Side-chain replacements in a minibinder against an LTXXQ motif protein

The target was an LTXXQ motif family protein from Flavobacteriales, possibly a single domain of it. Its binding site was a helical surface where exposed aromatic rings lay among lysines and arginines.

Target sequence: MKKLTSILFILSFSLITMAQSNRDKIKTLKIAFITEKLNLSEKEAQKFWPIYNTFEEENSKLKSEAYEARKKIDFETISEEQAKQILKESRLKDNQRQALENEFFNNLSKVISAKKIILLHKIEDDFKRKMFDEYKKRGRN

Starting binder, 63 residues in three helices: SLLDEAEYAEKRVRTSDAPPKLQREVIAELRKNVSTIKNGSGDEAAHAAKMLRELIEIVLVFM

Here is the predicted structure of the unmutated complex.
């Protein structure tokens, strides 16, 4: 009875993990690629990744909020007062995004060289291209 | 729905900082899979749905 209950719990966790695994797999590949291409030492990587992941989460949240806000705009019926409020909120969001980016680069500068910080954007673009190209190769088969 | 998720993924790509050529290629691929789901045979539509789900995951992680 106890062994069967434990096996059922393990199988249930395995199914949940498999349902989430593709997104987690892609994130794992990103970590490996960036760590390699930036030539991060173990010490640098341990400090870099918490900073990078926090920024990515907050930046993604800001992008999602901006999209949802724009999706709600009814351009046919919006009043002048509503438009003024949207413009004000957009400027505040722009300031928030810039502050987030400034904080990110400031925190990175304490952990990795400026050369590696400059290279990071290029490596991110390279990874996006690589993932898309590999995706297309799998689809052809 | 999967088609609603594809619409969101397309908007994520358009607002991303990815290179413009890559953005256009990803959007074209999203749209191709959607079209195949709507217009293809059962096997073609099923394959396109699988490919669309994978592409959406890539977009949500990177874009």
């Amino acid at each position: 009875m106890k062994k069967l209950t434990s096996i059922l719990f393990i199988l249930s966790f395995s199914l949940i993990t498999m349902a989430q695994s593709n997104r987690d797999k892609i994130k794992t590949l990103k970590i490996a690629f960036i760590t390699e291409k930036l030539n991060l030492s173990e010490k640098e990587a341990q400090k870099f990744w918490p900073i990078y992941n926090t920024f990515e989460e907050e930046n993604s949240k800001l992008k999602s909020e901006a999209y949802e806000a724009r999706k709600k705009i009814d351009f046919e019926t919006i009043s002048e007062e509503q438009a003024k409020q949207i413009l004000k909120e957009s400027r505040l969001k722009d300031n928030q995004r810039q502050a987030l980016e400034n904080e990110f680069f400031n925190n990175l500068s304490k952990v990795i060289s400026a050369k590696k910080i400059i290279l990071l954007h290029k490596i991110e673009d390279d990874f996006k291209r690589k993932m898309f190209d590999e995706y297309k190769k799998r689809g052809r088969n | 729905s999967l088609l609603d998720e594809a619409e969101y993924a397309e908007k994520r790509v358009r607002t991303s900082d990815a290179p413009p050529k890559l953005q256009r290629e990803v959007i074209a691929e999203l749209r191709k899979n959607v079209s195949t789901i709507k217009n293809g045979s059962g096997d073609e539509a099923a394959h396109a749905a699988k490919m669309l789900r994978e592409l959406i995951e890539i977009v949500l992680v990177f874009m």

At the outset, binder helix 1 rested against target Y67, helices 2 and 3 covered target F132 and Y135, and the end of helix 3 reached target R23, I26 and M131. All structures and changes in binding were computed, not measured. A script chose the binder replacements, and each candidate was built on and compared with the current lead, the best design so far.

The first candidate combined E25D in helix 2 with M63F at the C-terminus, and it outperformed the start in silico. The shorter aspartate kept the salt bridge to target R129 and the packing on F132, but lost the bridge to K136. Binder residue 63 exchanged a backbone hydrogen bond to target K63 for packing on K128, whose long aliphatic stem can support a ring. Neither replacement could be credited alone, and both entered the current lead.

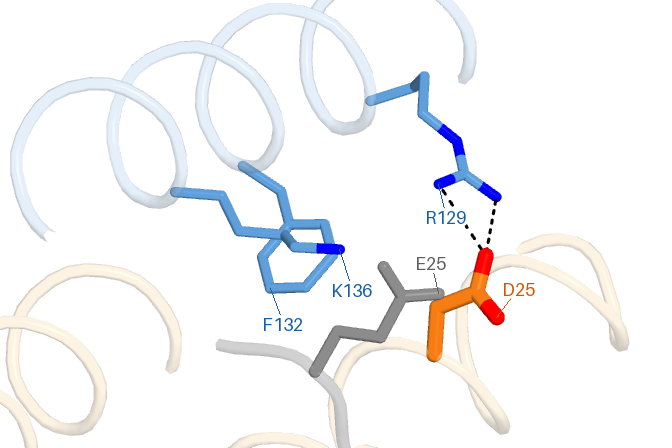
E25D near target R129, F132 and K136, with the old side chain gray, the new one orange and target residues blue. Dashes in these pictures mark polar contacts in a single prediction; a bond that most other predictions lack is treated as absent in the text.

With E5I, L22D and M51F, one in each helix, predicted binding was greatly reduced. Binder L22 had lain against target K128, R129 and F132, whereas aspartate offered only a salt bridge to R129. Binder F51 preserved the methionine's contacts, and position 5 had little contact to lose. Lost nonpolar packing at position 22 was therefore a plausible cause, though not an isolated one.

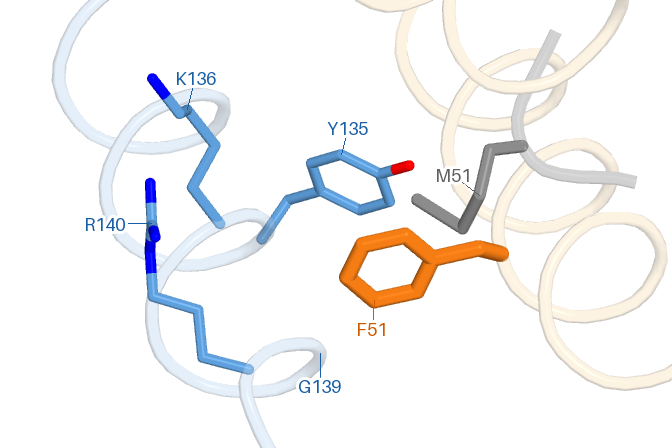
M51F beside target Y135, K136, G139 and R140.

The combination of E5D and Y8W in helix 1 with E54R in helix 3 left predicted binding essentially unchanged. The aspartate gained a hydrogen bond to target Y67, the tryptophan covered Y67 and R70 as tyrosine had, and the arginine still leaned on Y135. The larger ring found no new partner, and the current lead stood.

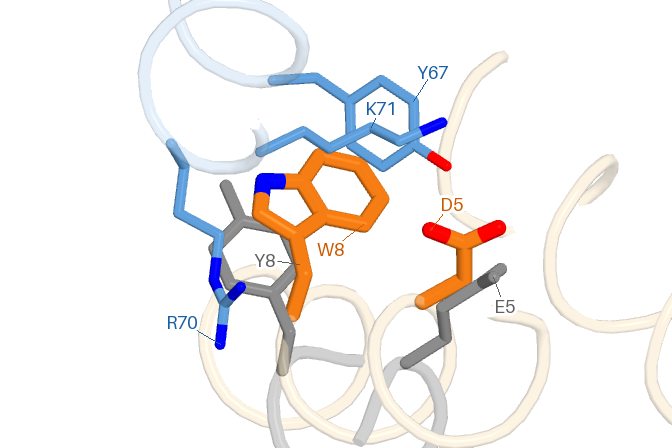
Y8W and E5D with target Y67, R70 and K71.

A18H, in the loop after helix 1, was far inferior by the score. Alanine had only grazed target D125, while histidine hydrogen-bonded to both D125 and K128. However, neighboring binder D17 lost its salt bridge to target K128, suggesting that the bulkier residue made its bonds at the expense of the loop's fit.

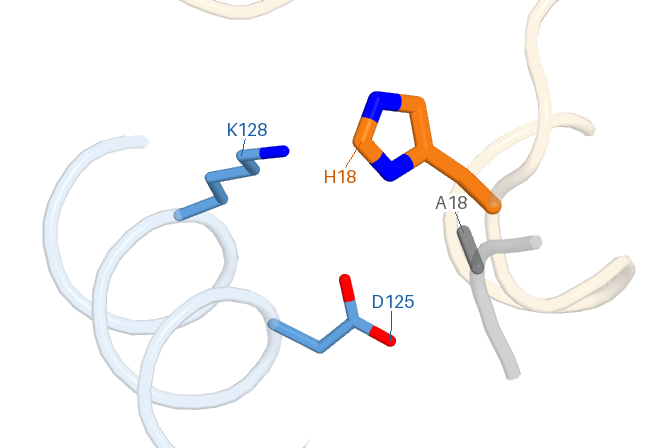
A18H beside target D125 and K128.

A candidate carrying E5H, P19A and L22F underperformed by a wide margin in silico. Binder H5 remained at the edge of target Y67, and binder F22 kept the leucine's partners. In the loop, alanine lost the proline's contact with target D125. A more flexible loop or an awkwardly fitting ring might have been responsible.

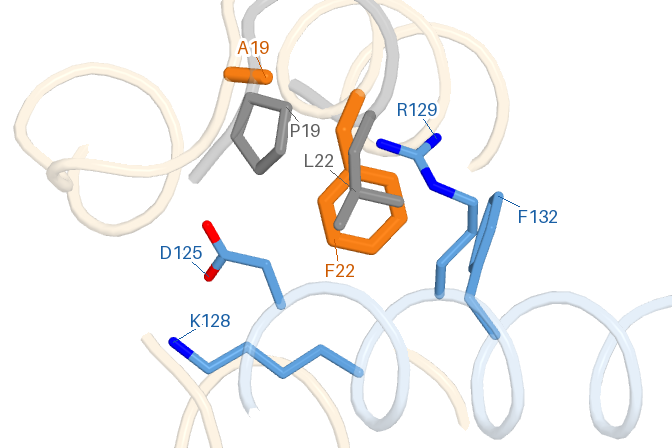
L22F and P19A among target D125, K128, R129 and F132.

E29L, in helix 2, sharply reduced predicted binding. Leucine retained the glutamate's packing on target F132 and Y135 and added K136, so the contacts did not explain the loss. Possibly an acid was better suited to this basic neighborhood.

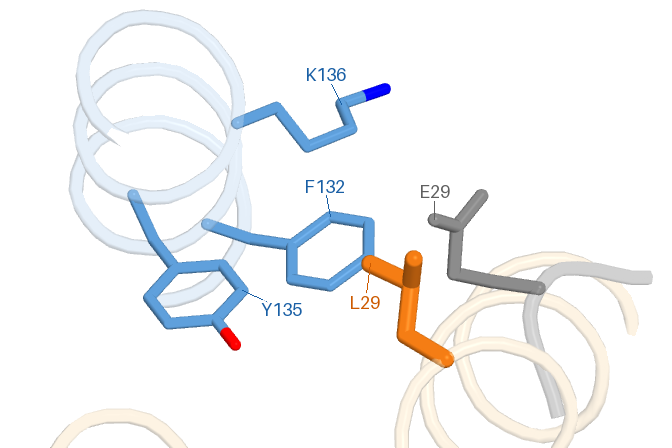
E29L against target F132, Y135 and K136.

Pairing R12A in helix 1 with L60K in helix 3 made no appreciable difference to the score. Alanine removed a positive charge from beside target K63, while lysine gave up the leucine's packing on target Y67. Relief of repulsion may have offset the lost packing. Neither replacement was kept.

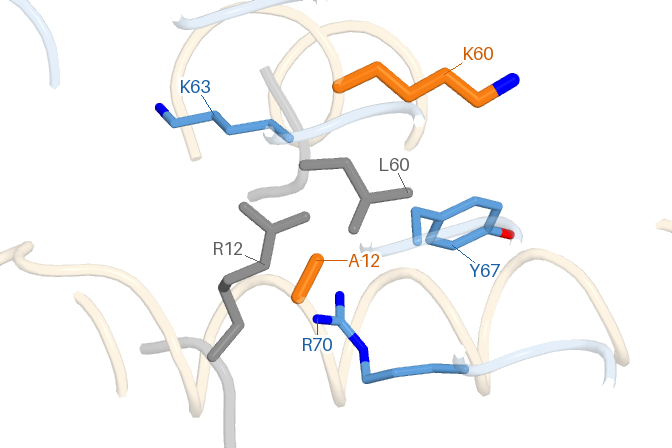
R12A and L60K with target K63, Y67 and R70.

L55F, in helix 3, underperformed severely in silico. Like leucine, phenylalanine touched target F132 and Y135, but binder L22 came away from the first ring and binder E54 from the second. Binder D17 also lost its salt bridge. The larger side chain appeared to displace its neighbors from a surface that leucine already fitted.

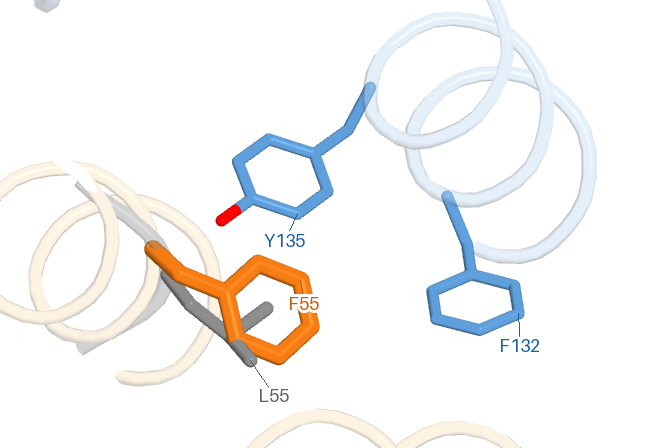
L55F at target F132 and Y135, with the old binder superimposed on the new pose.

When L55F was joined by D17E in the loop and I58V in helix 3, the candidate was far inferior to the current lead by the score. The longer acid failed to keep the salt bridge to target K128, and the shorter valine no longer reached Y135. Binder N33 and E54 also lost their hold on that tyrosine, so its poorer enclosure probably contributed.

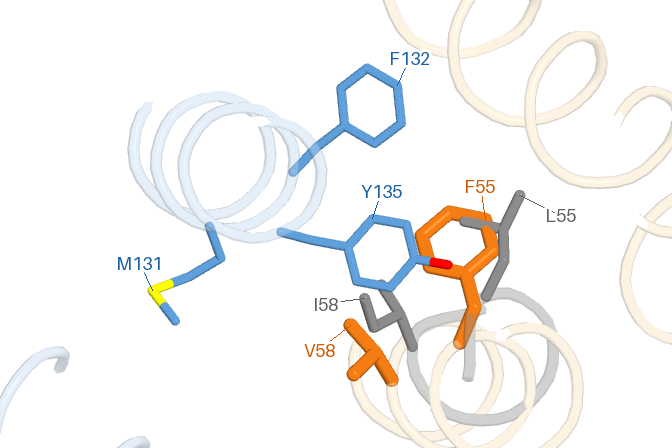
L55F and I58V beside target M131, F132 and Y135.

E57D, in helix 3, improved predicted binding. In the current lead, the glutamate had no stable partner. Aspartate hydrogen-bonded to target N22 and lay against R23, forming a salt bridge with it, and binder E5 also paired with that arginine. Since the charge was the same, the benefit presumably came from placing the carboxylate closer to the backbone. The replacement was carried forward.

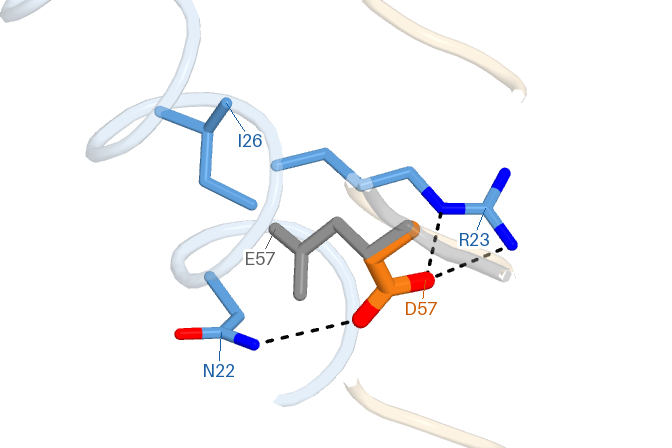
E57D near target N22, R23 and I26, with the old binder superimposed on the new pose.

E5Q scored about level with the current lead and was not adopted. The neutral amide lost the salt bridge to target R23 and barely reached it. That bridge seemed dispensable, perhaps because binder D57 already engaged the same arginine.

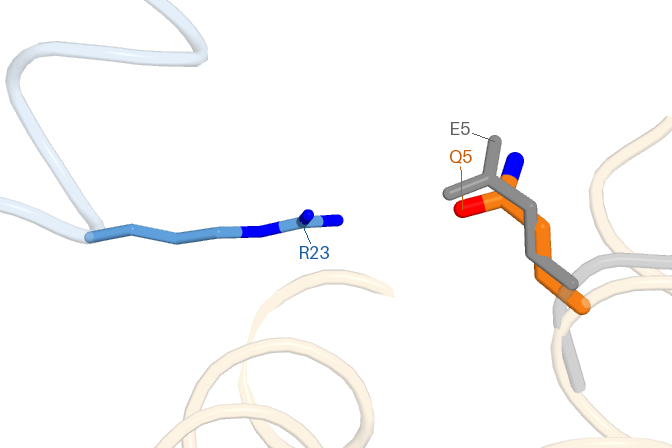
E5Q beside target R23.

K11Y, in helix 1, was superior by the score. Lysine had touched target Y67 but held its positive charge near R70. Tyrosine kept the Y67 contact, packed against target K63 and hydrogen-bonded to its backbone. Less repulsion and a broader contact surface could both have helped, and this candidate became the current lead.

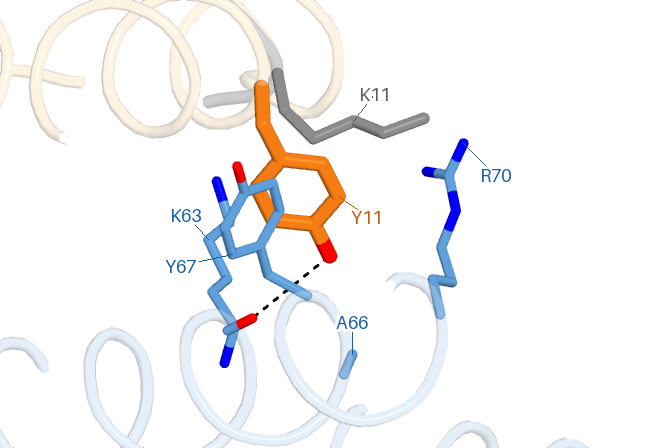
K11Y among target K63, A66, Y67 and R70.

The next candidate combined the reversal Y11K with E54P and V61F in helix 3, and predicted binding fell steeply. The restored lysine made no lasting contact. Proline lost the salt bridge to target R138 and, lacking an amide hydrogen, may have strained the helix. Phenylalanine kept the valine's contacts with target R23 and I26 but not those with K27 and K30. Each replacement could have contributed.

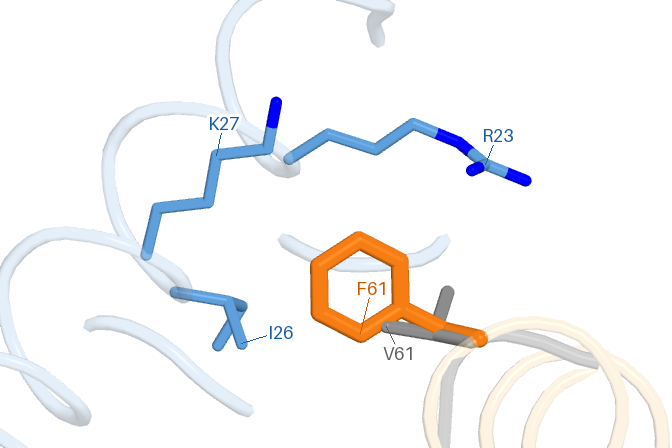
V61F near target R23, I26 and K27, with the old binder superimposed on the new pose.

Together, R12W, I58Y and V61H underperformed in silico. Tryptophan lay on target K63 and A66 but lost the arginine's hydrogen bond to S60. Tyrosine reached target F132 and the backbone of K128 while leaving Y135. Histidine abandoned the valine's patch on target R23, I26 and K27. The new contacts apparently did not repay those surrendered.

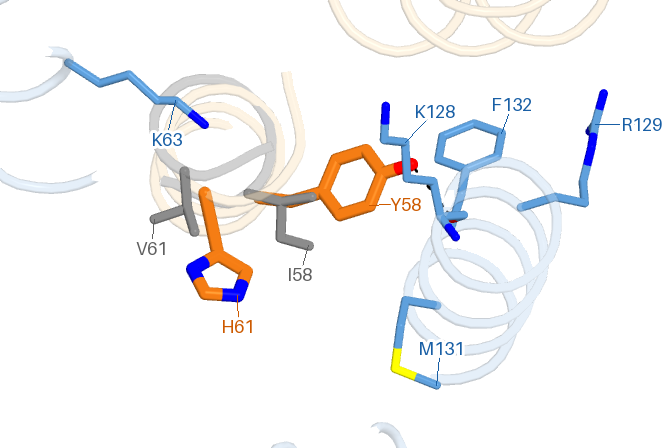
I58Y and V61H with target K63, K128, R129, M131 and F132, the old binder superimposed on the new pose.

Predicted binding was about the same after T15D, at the end of helix 1. A backbone hydrogen bond to target K63 gave way to a salt bridge with target R97, seemingly an even exchange. Threonine was retained.

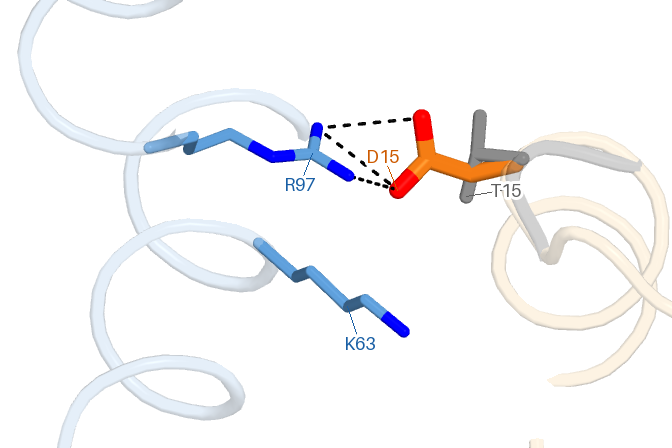
T15D with target K63 and R97.

The loop replacement P19D was neutral by the score and was not kept. Aspartate traded the proline's packing on target D125 for a salt bridge to R129. Proline was thus not essential in the model, at least when its substitute found another partner.

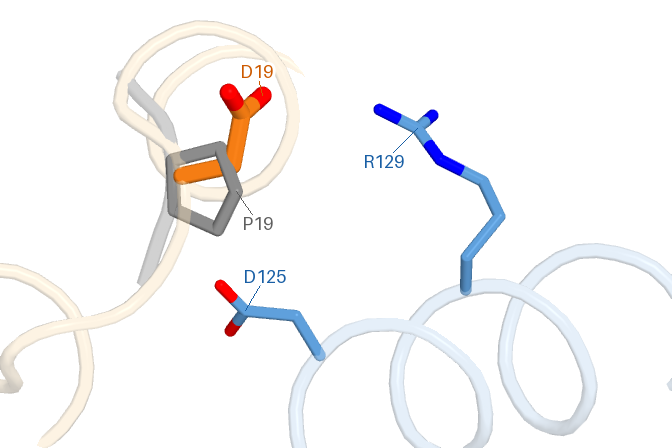
P19D near target D125 and R129.

A candidate with D25E and V26H in helix 2 and F62L in helix 3 outperformed the current lead in silico. The restored glutamate still paired with target R129, and both helix 2 positions stayed against F132. Leucine kept the phenylalanine's contacts with target K30, F127, K128 and M131, losing I26. Elsewhere, binder E29 gained a salt bridge to target K136, while binder Y11 lost its contacts with target K63. The gain could not be assigned to one replacement, and all three were carried forward.

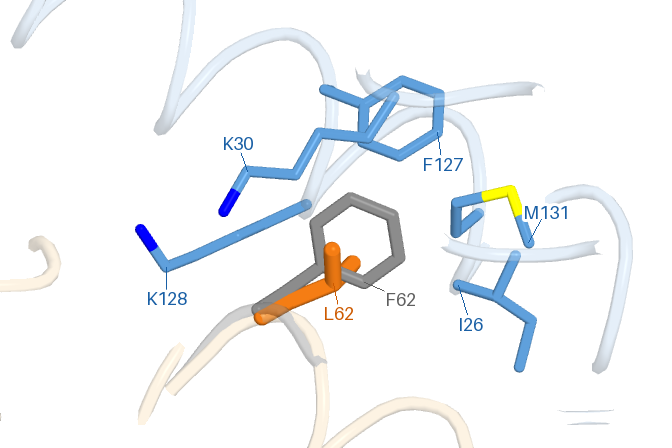
F62L among target I26, K30, F127, K128 and M131.

L62E left predicted binding roughly unchanged. Glutamate lost target K30 but still lay against F127, K128 and M131, presumably through its methylene groups, and it hydrogen-bonded to the backbone of K128. Leucine stayed in place.

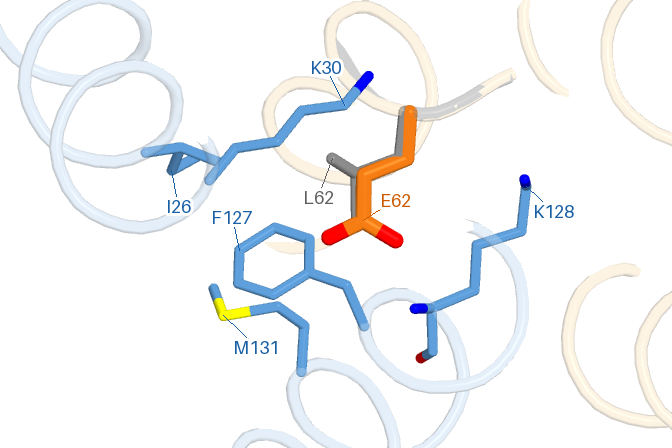
L62E among target I26, K30, F127, K128 and M131.

The best design overall differed from the start by K11Y, V26H, E57D, F62L and M63F, position 25 having returned to glutamate. It was far superior to the start by the score, and its interface was predicted with confidence.

Final binder sequence: SLLDEAEYAEYRVRTSDAPPKLQREHIAELRKNVSTIKNGSGDEAAHAAKMLRELIDIVLVLF

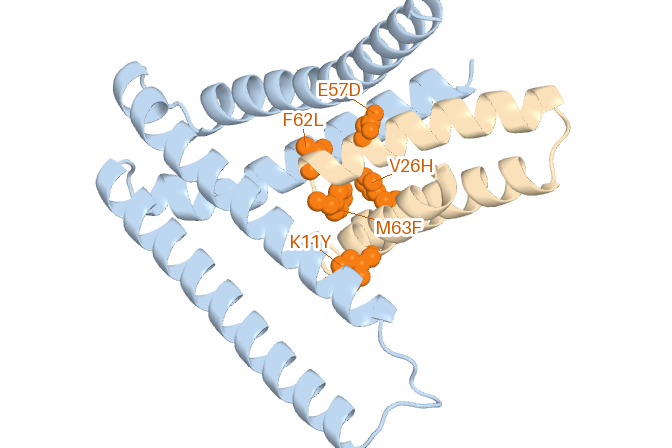
The final complex, with the target pale blue, the binder pale orange and side chains that differ from the start as orange spheres.

The predictions favored a binder that closely enclosed target F132 and Y135, using positions 25, 26, 29, 33, 51, 54, 55 and 58. Within this group, single replacements supported glutamate over leucine at 29 and leucine over phenylalanine at 55. On the flanks, they supported a short acid at binder position 57, facing target N22 and R23, and tyrosine rather than lysine at position 11, facing target Y67. Aliphatic side chains at binder positions 22, 58 and 61 also appeared preferable, although these were only ever changed in combination.

Binder position 62 accepted either leucine or glutamate against target F127, K128 and M131, and positions 5, 15 and 19 tolerated changes in charge. The predictions argued against added bulk at binder positions 18 and 55 and, less directly, against proline within helix 3 or any retreat from target Y135. A new hydrogen bond or salt bridge was not enough by itself to improve predicted binding, and had to be weighed against the contacts it displaced.